# A nanobody interface with an archaeal cupin protein

## The starting interface

The starting design is a nanobody that lays its CDR3 along a loop of the target, a cupin type-2 domain-containing protein from Candidatus Bathyarchaeota archaeon. All structures and binding outcomes are computed, and none has been checked by experiment.

Target: MEEESMIRVLRTGRESRELLPRDATGGLKVGLTCLAPGENVGAHSTGQNEEVLVVLAGRGLLRADGGEHEISEGCVAYIGPWTEHDVVNTGDGTLAYIYVVAPVGR

Starting design: QVQLQESGGGLVQAGGSLRLSCAASGSTISTINSGWYRQAPGKEREFVAGINRRGYIDYADSVKGRFTISRDNAKNTVYLQMNSLKPEDTAVYYCAVREGGVGLEALESGSGIDYWGQGTQVTVSS

Numbering is sequential along each chain, not by an antibody scheme. The binder's Val102 and Gly103 form backbone hydrogen bonds with the target loop running from Glu39 to Ser45, which the binder's Arg98, Ala106, Ser109 and Ser111 also contact. Salt bridges join binder Arg54, Lys64 and Glu108 to target Glu39, Glu18 and Lys29, respectively.

Each design modifies the incumbent, the best binder so far, and its substitutions are kept only if it ranks higher. Residues belong to the binder unless assigned to the target.

## CDR3 along the target loop

The first design changes tyrosine 56 to threonine, arginine 98 to asparagine, glycine 101 to alanine and glutamate 105 to tryptophan. Compared with the incumbent, it produces far looser predicted binding and has no reliable pose. Tyr56 originally rests against target Glu15, while Arg98 lies on target Gly42 and hydrogen-bonds to the backbone of target Ala43. Shorter side chains may miss these partners, although no single substitution can be blamed.

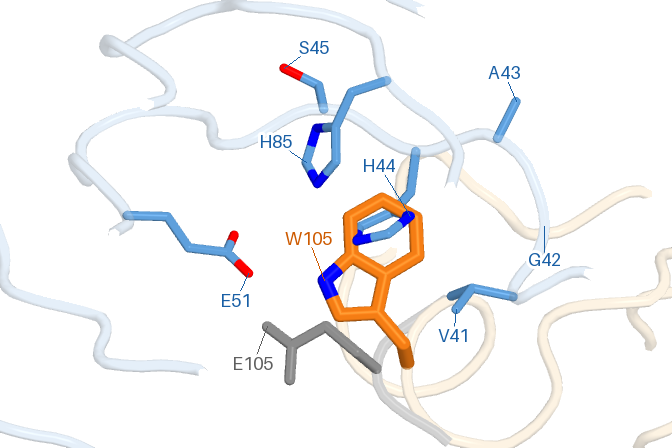
Glutamate 105 to tryptophan is overlaid on the earlier pose, with the old side chain gray, the new one orange and target residues, including Val41 to Ser45, blue. Each close-up shows one of several predicted models, with close polar atoms joined by dashes; a bond that most other predictions lack is treated as absent in the text.

Changing alanine 106 to leucine and glutamate 108 to glutamine has essentially no effect on predicted binding. Leu106 keeps alanine's contact with target Gly42 but leaves target Val41 and His44, and neutral Gln108 gives up the salt bridge to target Lys29. New packing of Leu104 against target Ser16 and Arg17 may compensate.

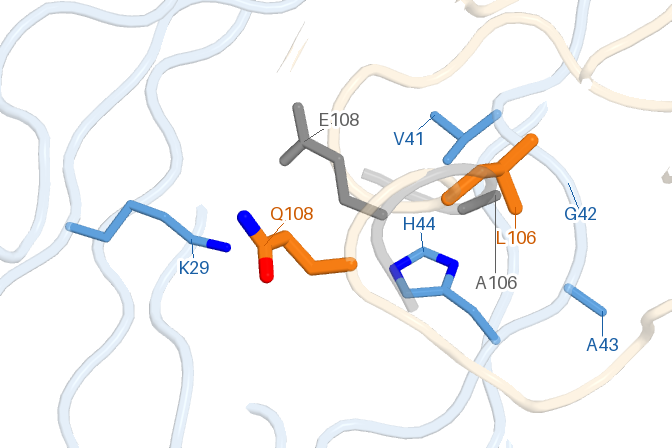
Alanine 106 to leucine and glutamate 108 to glutamine appear with target Lys29 and Val41 to His44.

Against the incumbent, a design changing arginine 98 to phenylalanine, glycine 103 to serine, alanine 106 to valine and glycine 112 to serine is predicted to lose heavily. Its placement is uncertain. The phenylalanine ring cannot supply arginine's hydrogen bond, and a side chain at 103 may disturb backbone pairing with target Val41.

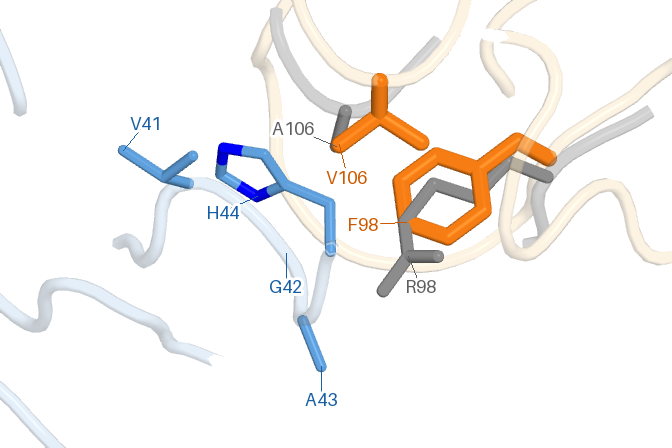
Alanine 106 to valine and arginine 98 to phenylalanine appear with target Val41 to His44.

Changing arginine 98 to aspartate and glycine 100 to serine produces much looser modelled binding, without a dependable pose. Gly100 only grazes target Val41 and Gly42. Aspartate is short and lacks a side-chain hydrogen-bond donor, so it plausibly forfeits the link to target Ala43.

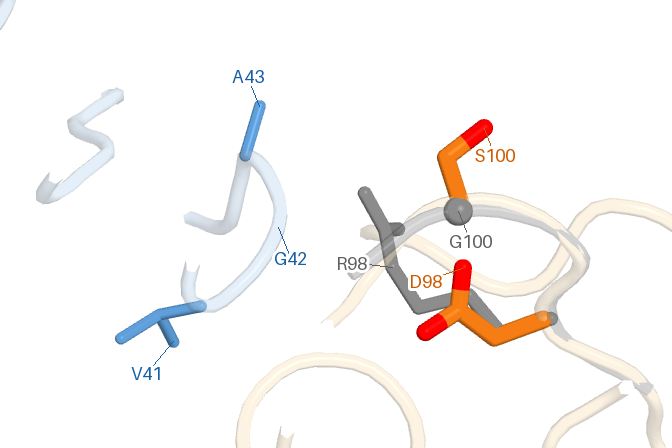
Arginine 98 to aspartate and glycine 100 to serine are overlaid on the earlier pose beside target Val41 to Ala43.

## CDR2 and the ends of CDR3

For arginine 54 to tyrosine with glycine 112 to proline, the prediction is unfavorable. The pose is unresolved, but tyrosine cannot keep the salt bridge to target Glu39, and proline may constrain the backbone where Gly112 brushes target Ala43 and His44.

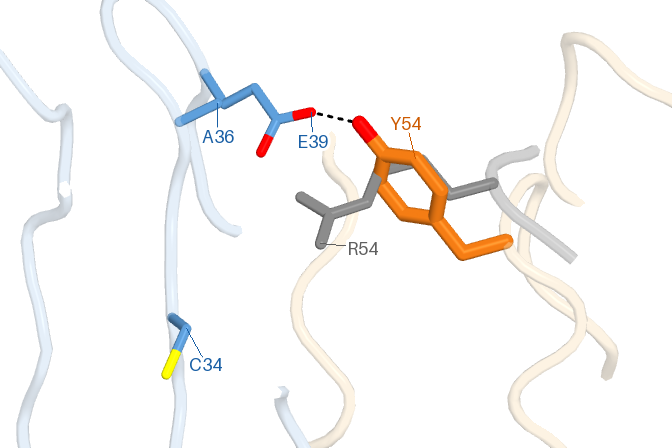
Arginine 54 to tyrosine appears with target Cys34, Ala36 and Glu39.

The next design changes tyrosine 56 to glycine, aspartate 58 to serine, glutamate 99 to lysine and glycine 112 to asparagine. It is predicted to win on binding and becomes the incumbent. Where glycine hardly reaches the target, Asn112 hydrogen-bonds to target Glu84 and the backbone of target Ala43. Ser58 removes a negative charge near target Glu18, while Gly56 gives up packing against target Glu15. Position 99 has no stable contact before or after. The new bonds and reduced repulsion may both contribute.

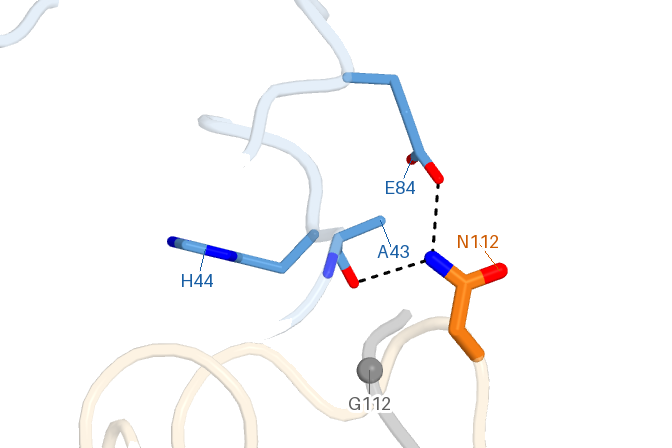
Glycine 112 to asparagine appears with target Ala43, His44 and Glu84.

## Contacts around target Gly42 and His44

Compared with this incumbent, changing arginine 98 to proline, valine 102 to threonine, alanine 106 to threonine and serine 109 to aspartate produces far looser predicted binding. No trustworthy pose emerges. Proline cannot donate the bond to target Ala43, and the other substitutions add polarity or charge where the binder packs against target Glu39, Val41, Gly42 and His44.

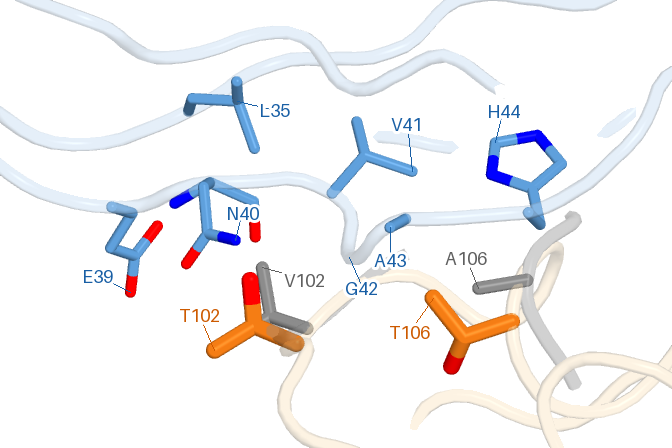
Valine 102 to threonine and alanine 106 to threonine are overlaid on the earlier pose beside target Leu35 and Glu39 to His44.

Arginine 98 to isoleucine with alanine 106 to valine is computed to be unfavorable. Ile98 loses arginine's hold on target Gly42 and Ala43. Val106 retains only target Gly42, and Ser109 comes away from target His44, suggesting that this branched pair fits the loop less closely.

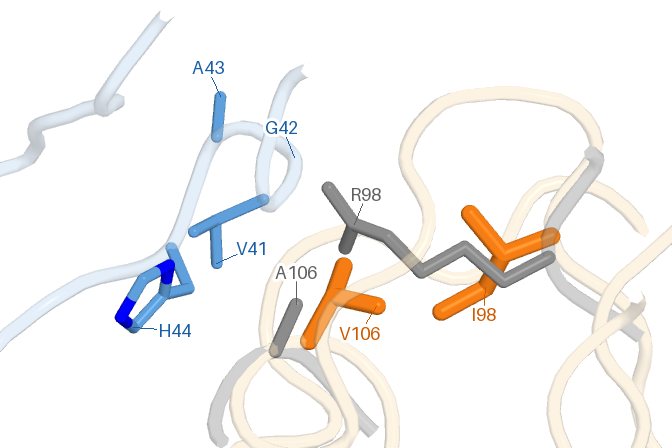
Alanine 106 to valine and arginine 98 to isoleucine appear with target Val41 to His44.

Against the incumbent, arginine 98 to lysine with serine 109 to threonine is expected to win on binding, and both are carried forward. Lysine, also a long, positive donor, preserves the contacts with target Gly42 and Ala43, and Thr109 still rests on target His44. Asn112 trades its bond to target Ala43 for packing, and Ala106 leaves target Gly42. These shifts do not clearly explain the gain.

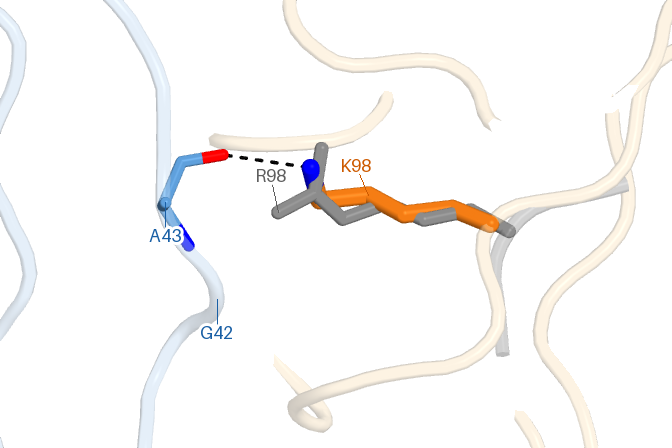
Arginine 98 to lysine appears with target Gly42 and Ala43.

## The CDR3 glycines and polar contacts

Changing arginine 54 to tyrosine, lysine 98 to glutamate, glycine 103 to glutamate and glutamate 105 to aspartate produces much looser predicted binding, with no settled pose. In the incumbent, Glu105 hydrogen-bonds to target Thr33 and lies against target Val41 and Tyr99, which the shorter aspartate may not reach. The design also removes the side chains that bond to target Glu39 and Ala43, and may crowd target Val41 at position 103.

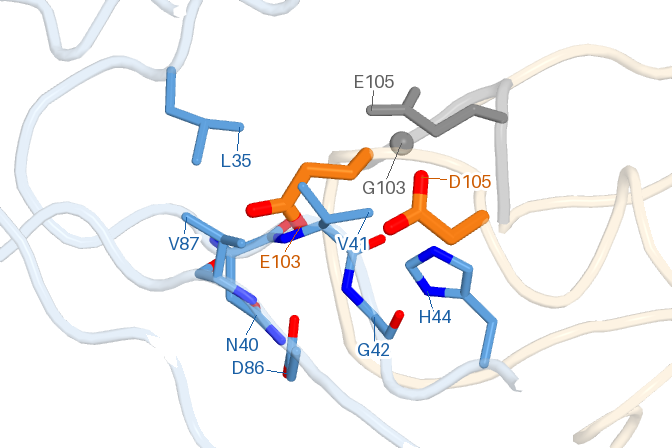
Glutamate 105 to aspartate and glycine 103 to glutamate are overlaid on the earlier pose near target Leu35, Val41, His44 and Asp86.

For glycine 101 to aspartate with asparagine 112 to leucine, the prediction is strongly unfavorable. The binder cannot be placed reliably. Leucine's side chain cannot hydrogen-bond to target Glu84, and aspartate adds bulk and charge where Gly101 skims target Asn40 to Gly42.

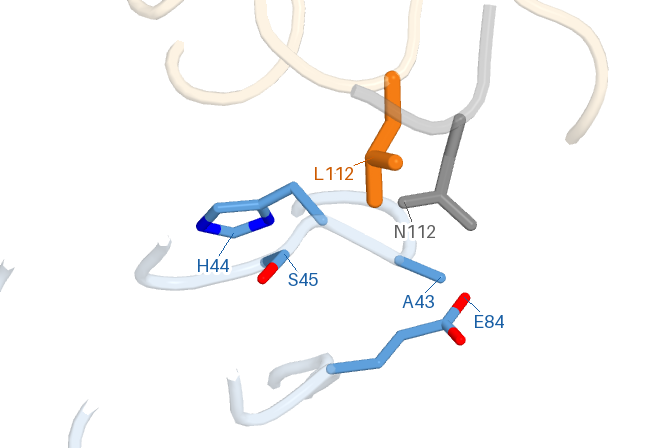
Asparagine 112 to leucine appears with target Ala43 to Ser45 and Glu84.

Against the incumbent, glycine 103 to threonine with alanine 106 to tryptophan is predicted to lose by a wide margin. Both original residues are small and sit against target Val41, with Ala106 also meeting target His44. Crowding is plausible, though there is no dependable pose to confirm it.

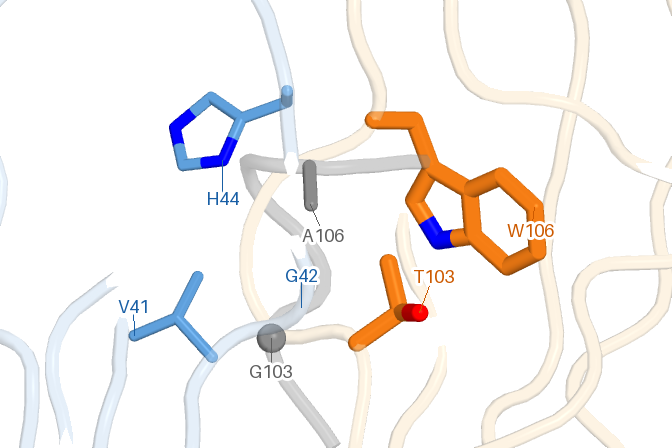
Alanine 106 to tryptophan and glycine 103 to threonine are overlaid on the earlier pose beside target Val41, Gly42 and His44.

Changing glycine 101 to asparagine and glutamate 105 to glycine produces far looser computed binding and an uncertain pose. Gly105 has no side chain to offer target Thr33, Val41 or Tyr99, and Asn101 may alter the backbone just before it pairs with the target loop.

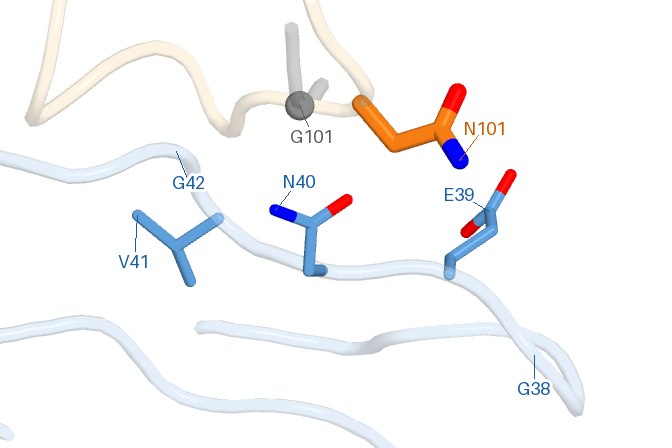
Glycine 101 to asparagine is overlaid on the earlier pose beside target Gly38 to Gly42.

Glycine 101 to tyrosine with serine 111 to asparagine is modelled as highly unfavorable, again without a reliable placement. A ring may not fit where glycine passes target Asn40 to Gly42, and asparagine may not reproduce serine's hydrogen bond to the backbone of target Ser45.

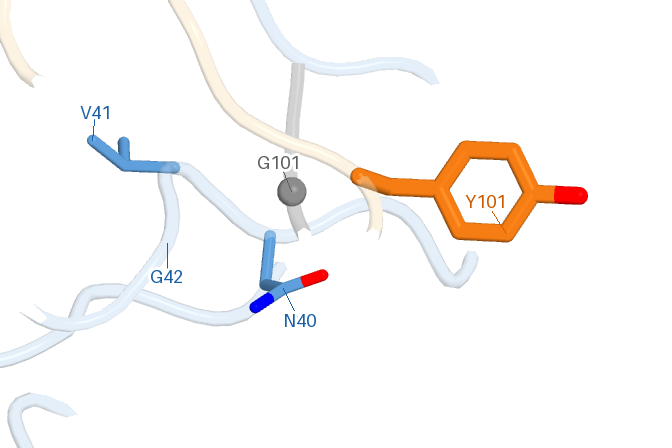
Glycine 101 to tyrosine is overlaid on the earlier pose beside target Asn40 to Gly42.

## CDR1 and the flanks of CDR3

Against the incumbent, asparagine 33 to serine with glycine 100 to asparagine is predicted to win on binding, and both are kept. Asn100 turns a glancing approach to the loop into a hydrogen bond with target Asn40. Position 33, in CDR1, has no stable target contact in either form, though an indirect contribution remains possible.

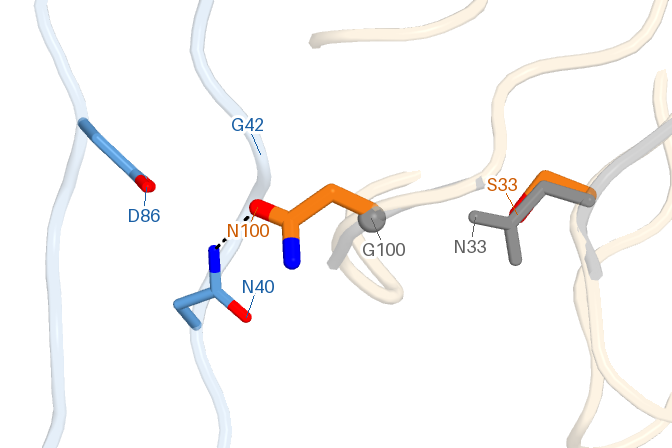
Glycine 100 to asparagine and asparagine 33 to serine appear with target Asn40, Gly42 and Asp86.

Reverting serine 33 to asparagine and lysine 98 to arginine produces looser predicted binding than the new incumbent. Arginine adds a hydrogen bond to the backbone of target Gly42, and Asn112 regains its bond to target Ala43, but Ser111 loses its bond to target Ser45. Added bonds therefore do not guarantee a better design, and the effects of the two reversions cannot be separated.

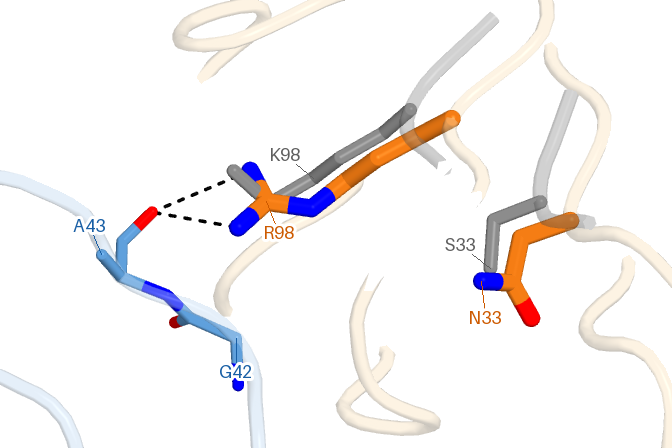
Lysine 98 to arginine and serine 33 to asparagine appear with target Gly42 and Ala43.

For glycine 103 to alanine with asparagine 112 to aspartate, the prediction is strongly unfavorable. No clear pose results. Aspartate would put a negative charge beside target Glu84 in place of a hydrogen-bond donor, and even a methyl group at 103 may hinder pairing with target Val41.

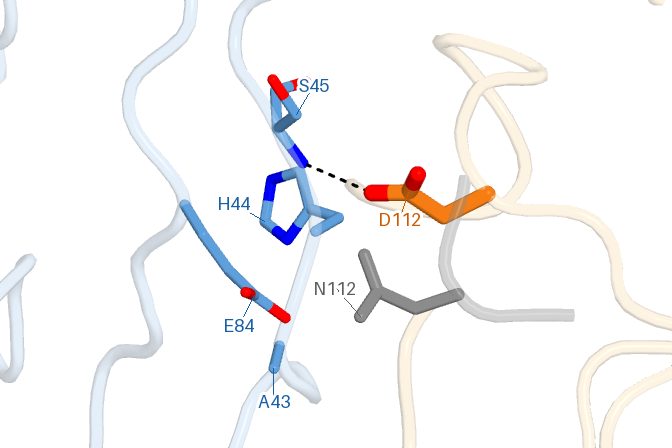
Asparagine 112 to aspartate appears with target Ala43 to Ser45 and Glu84.

## The whole interface

The best design carries Ser33, Gly56, Ser58, Lys98, Lys99, Asn100, Thr109 and Asn112. Its predicted binding is far better than that of the starting design, and its interface is modelled with confidence.

Final design: QVQLQESGGGLVQAGGSLRLSCAASGSTISTISSGWYRQAPGKEREFVAGINRRGGISYADSVKGRFTISRDNAKNTVYLQMNSLKPEDTAVYYCAVKKNGVGLEALETGSNIDYWGQGTQVTVSS

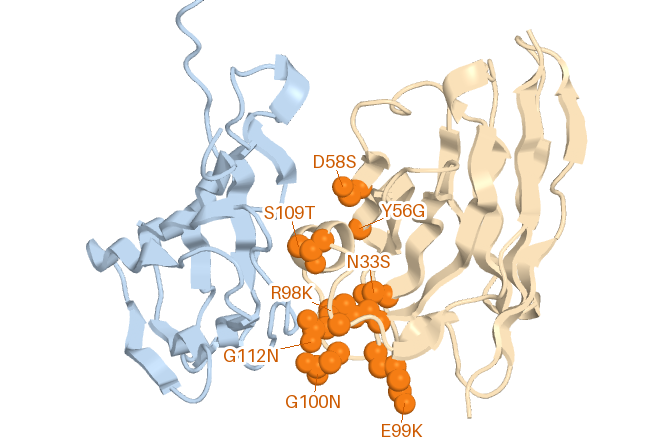
The final complex shows the target in pale blue and the binder in pale orange, with side chains that differ from the start as orange spheres.

The predictions favor a CDR3 that follows target Glu39 to Ser45 closely, pairing through the backbone at Val102 and Gly103 and packing through Ala106 and Thr109. Position 98 suits a long, positive donor that reaches the backbone of target Ala43. Designs with lysine there outrank their arginine counterparts, though that exchange is never tested alone. Neutral polar side chains at 100, 111 and 112 bond to target Asn40, Ser45 and Glu84, respectively, while Glu105 spans target Thr33, Val41 and Tyr99. Around this core, Arg54, Lys64 and Glu108 supply salt bridges, and a neutral residue at 58 avoids a like charge near target Glu18.

The predictions disfavor designs that replace Gly101 or Gly103, put short, acidic or hydrophobic residues at 98, or exchange Asn112 for leucine or aspartate. No design with a larger residue at 106 improves, although one with leucine ties. Because every design combines substitutions, these preferences are inferences from recurring patterns.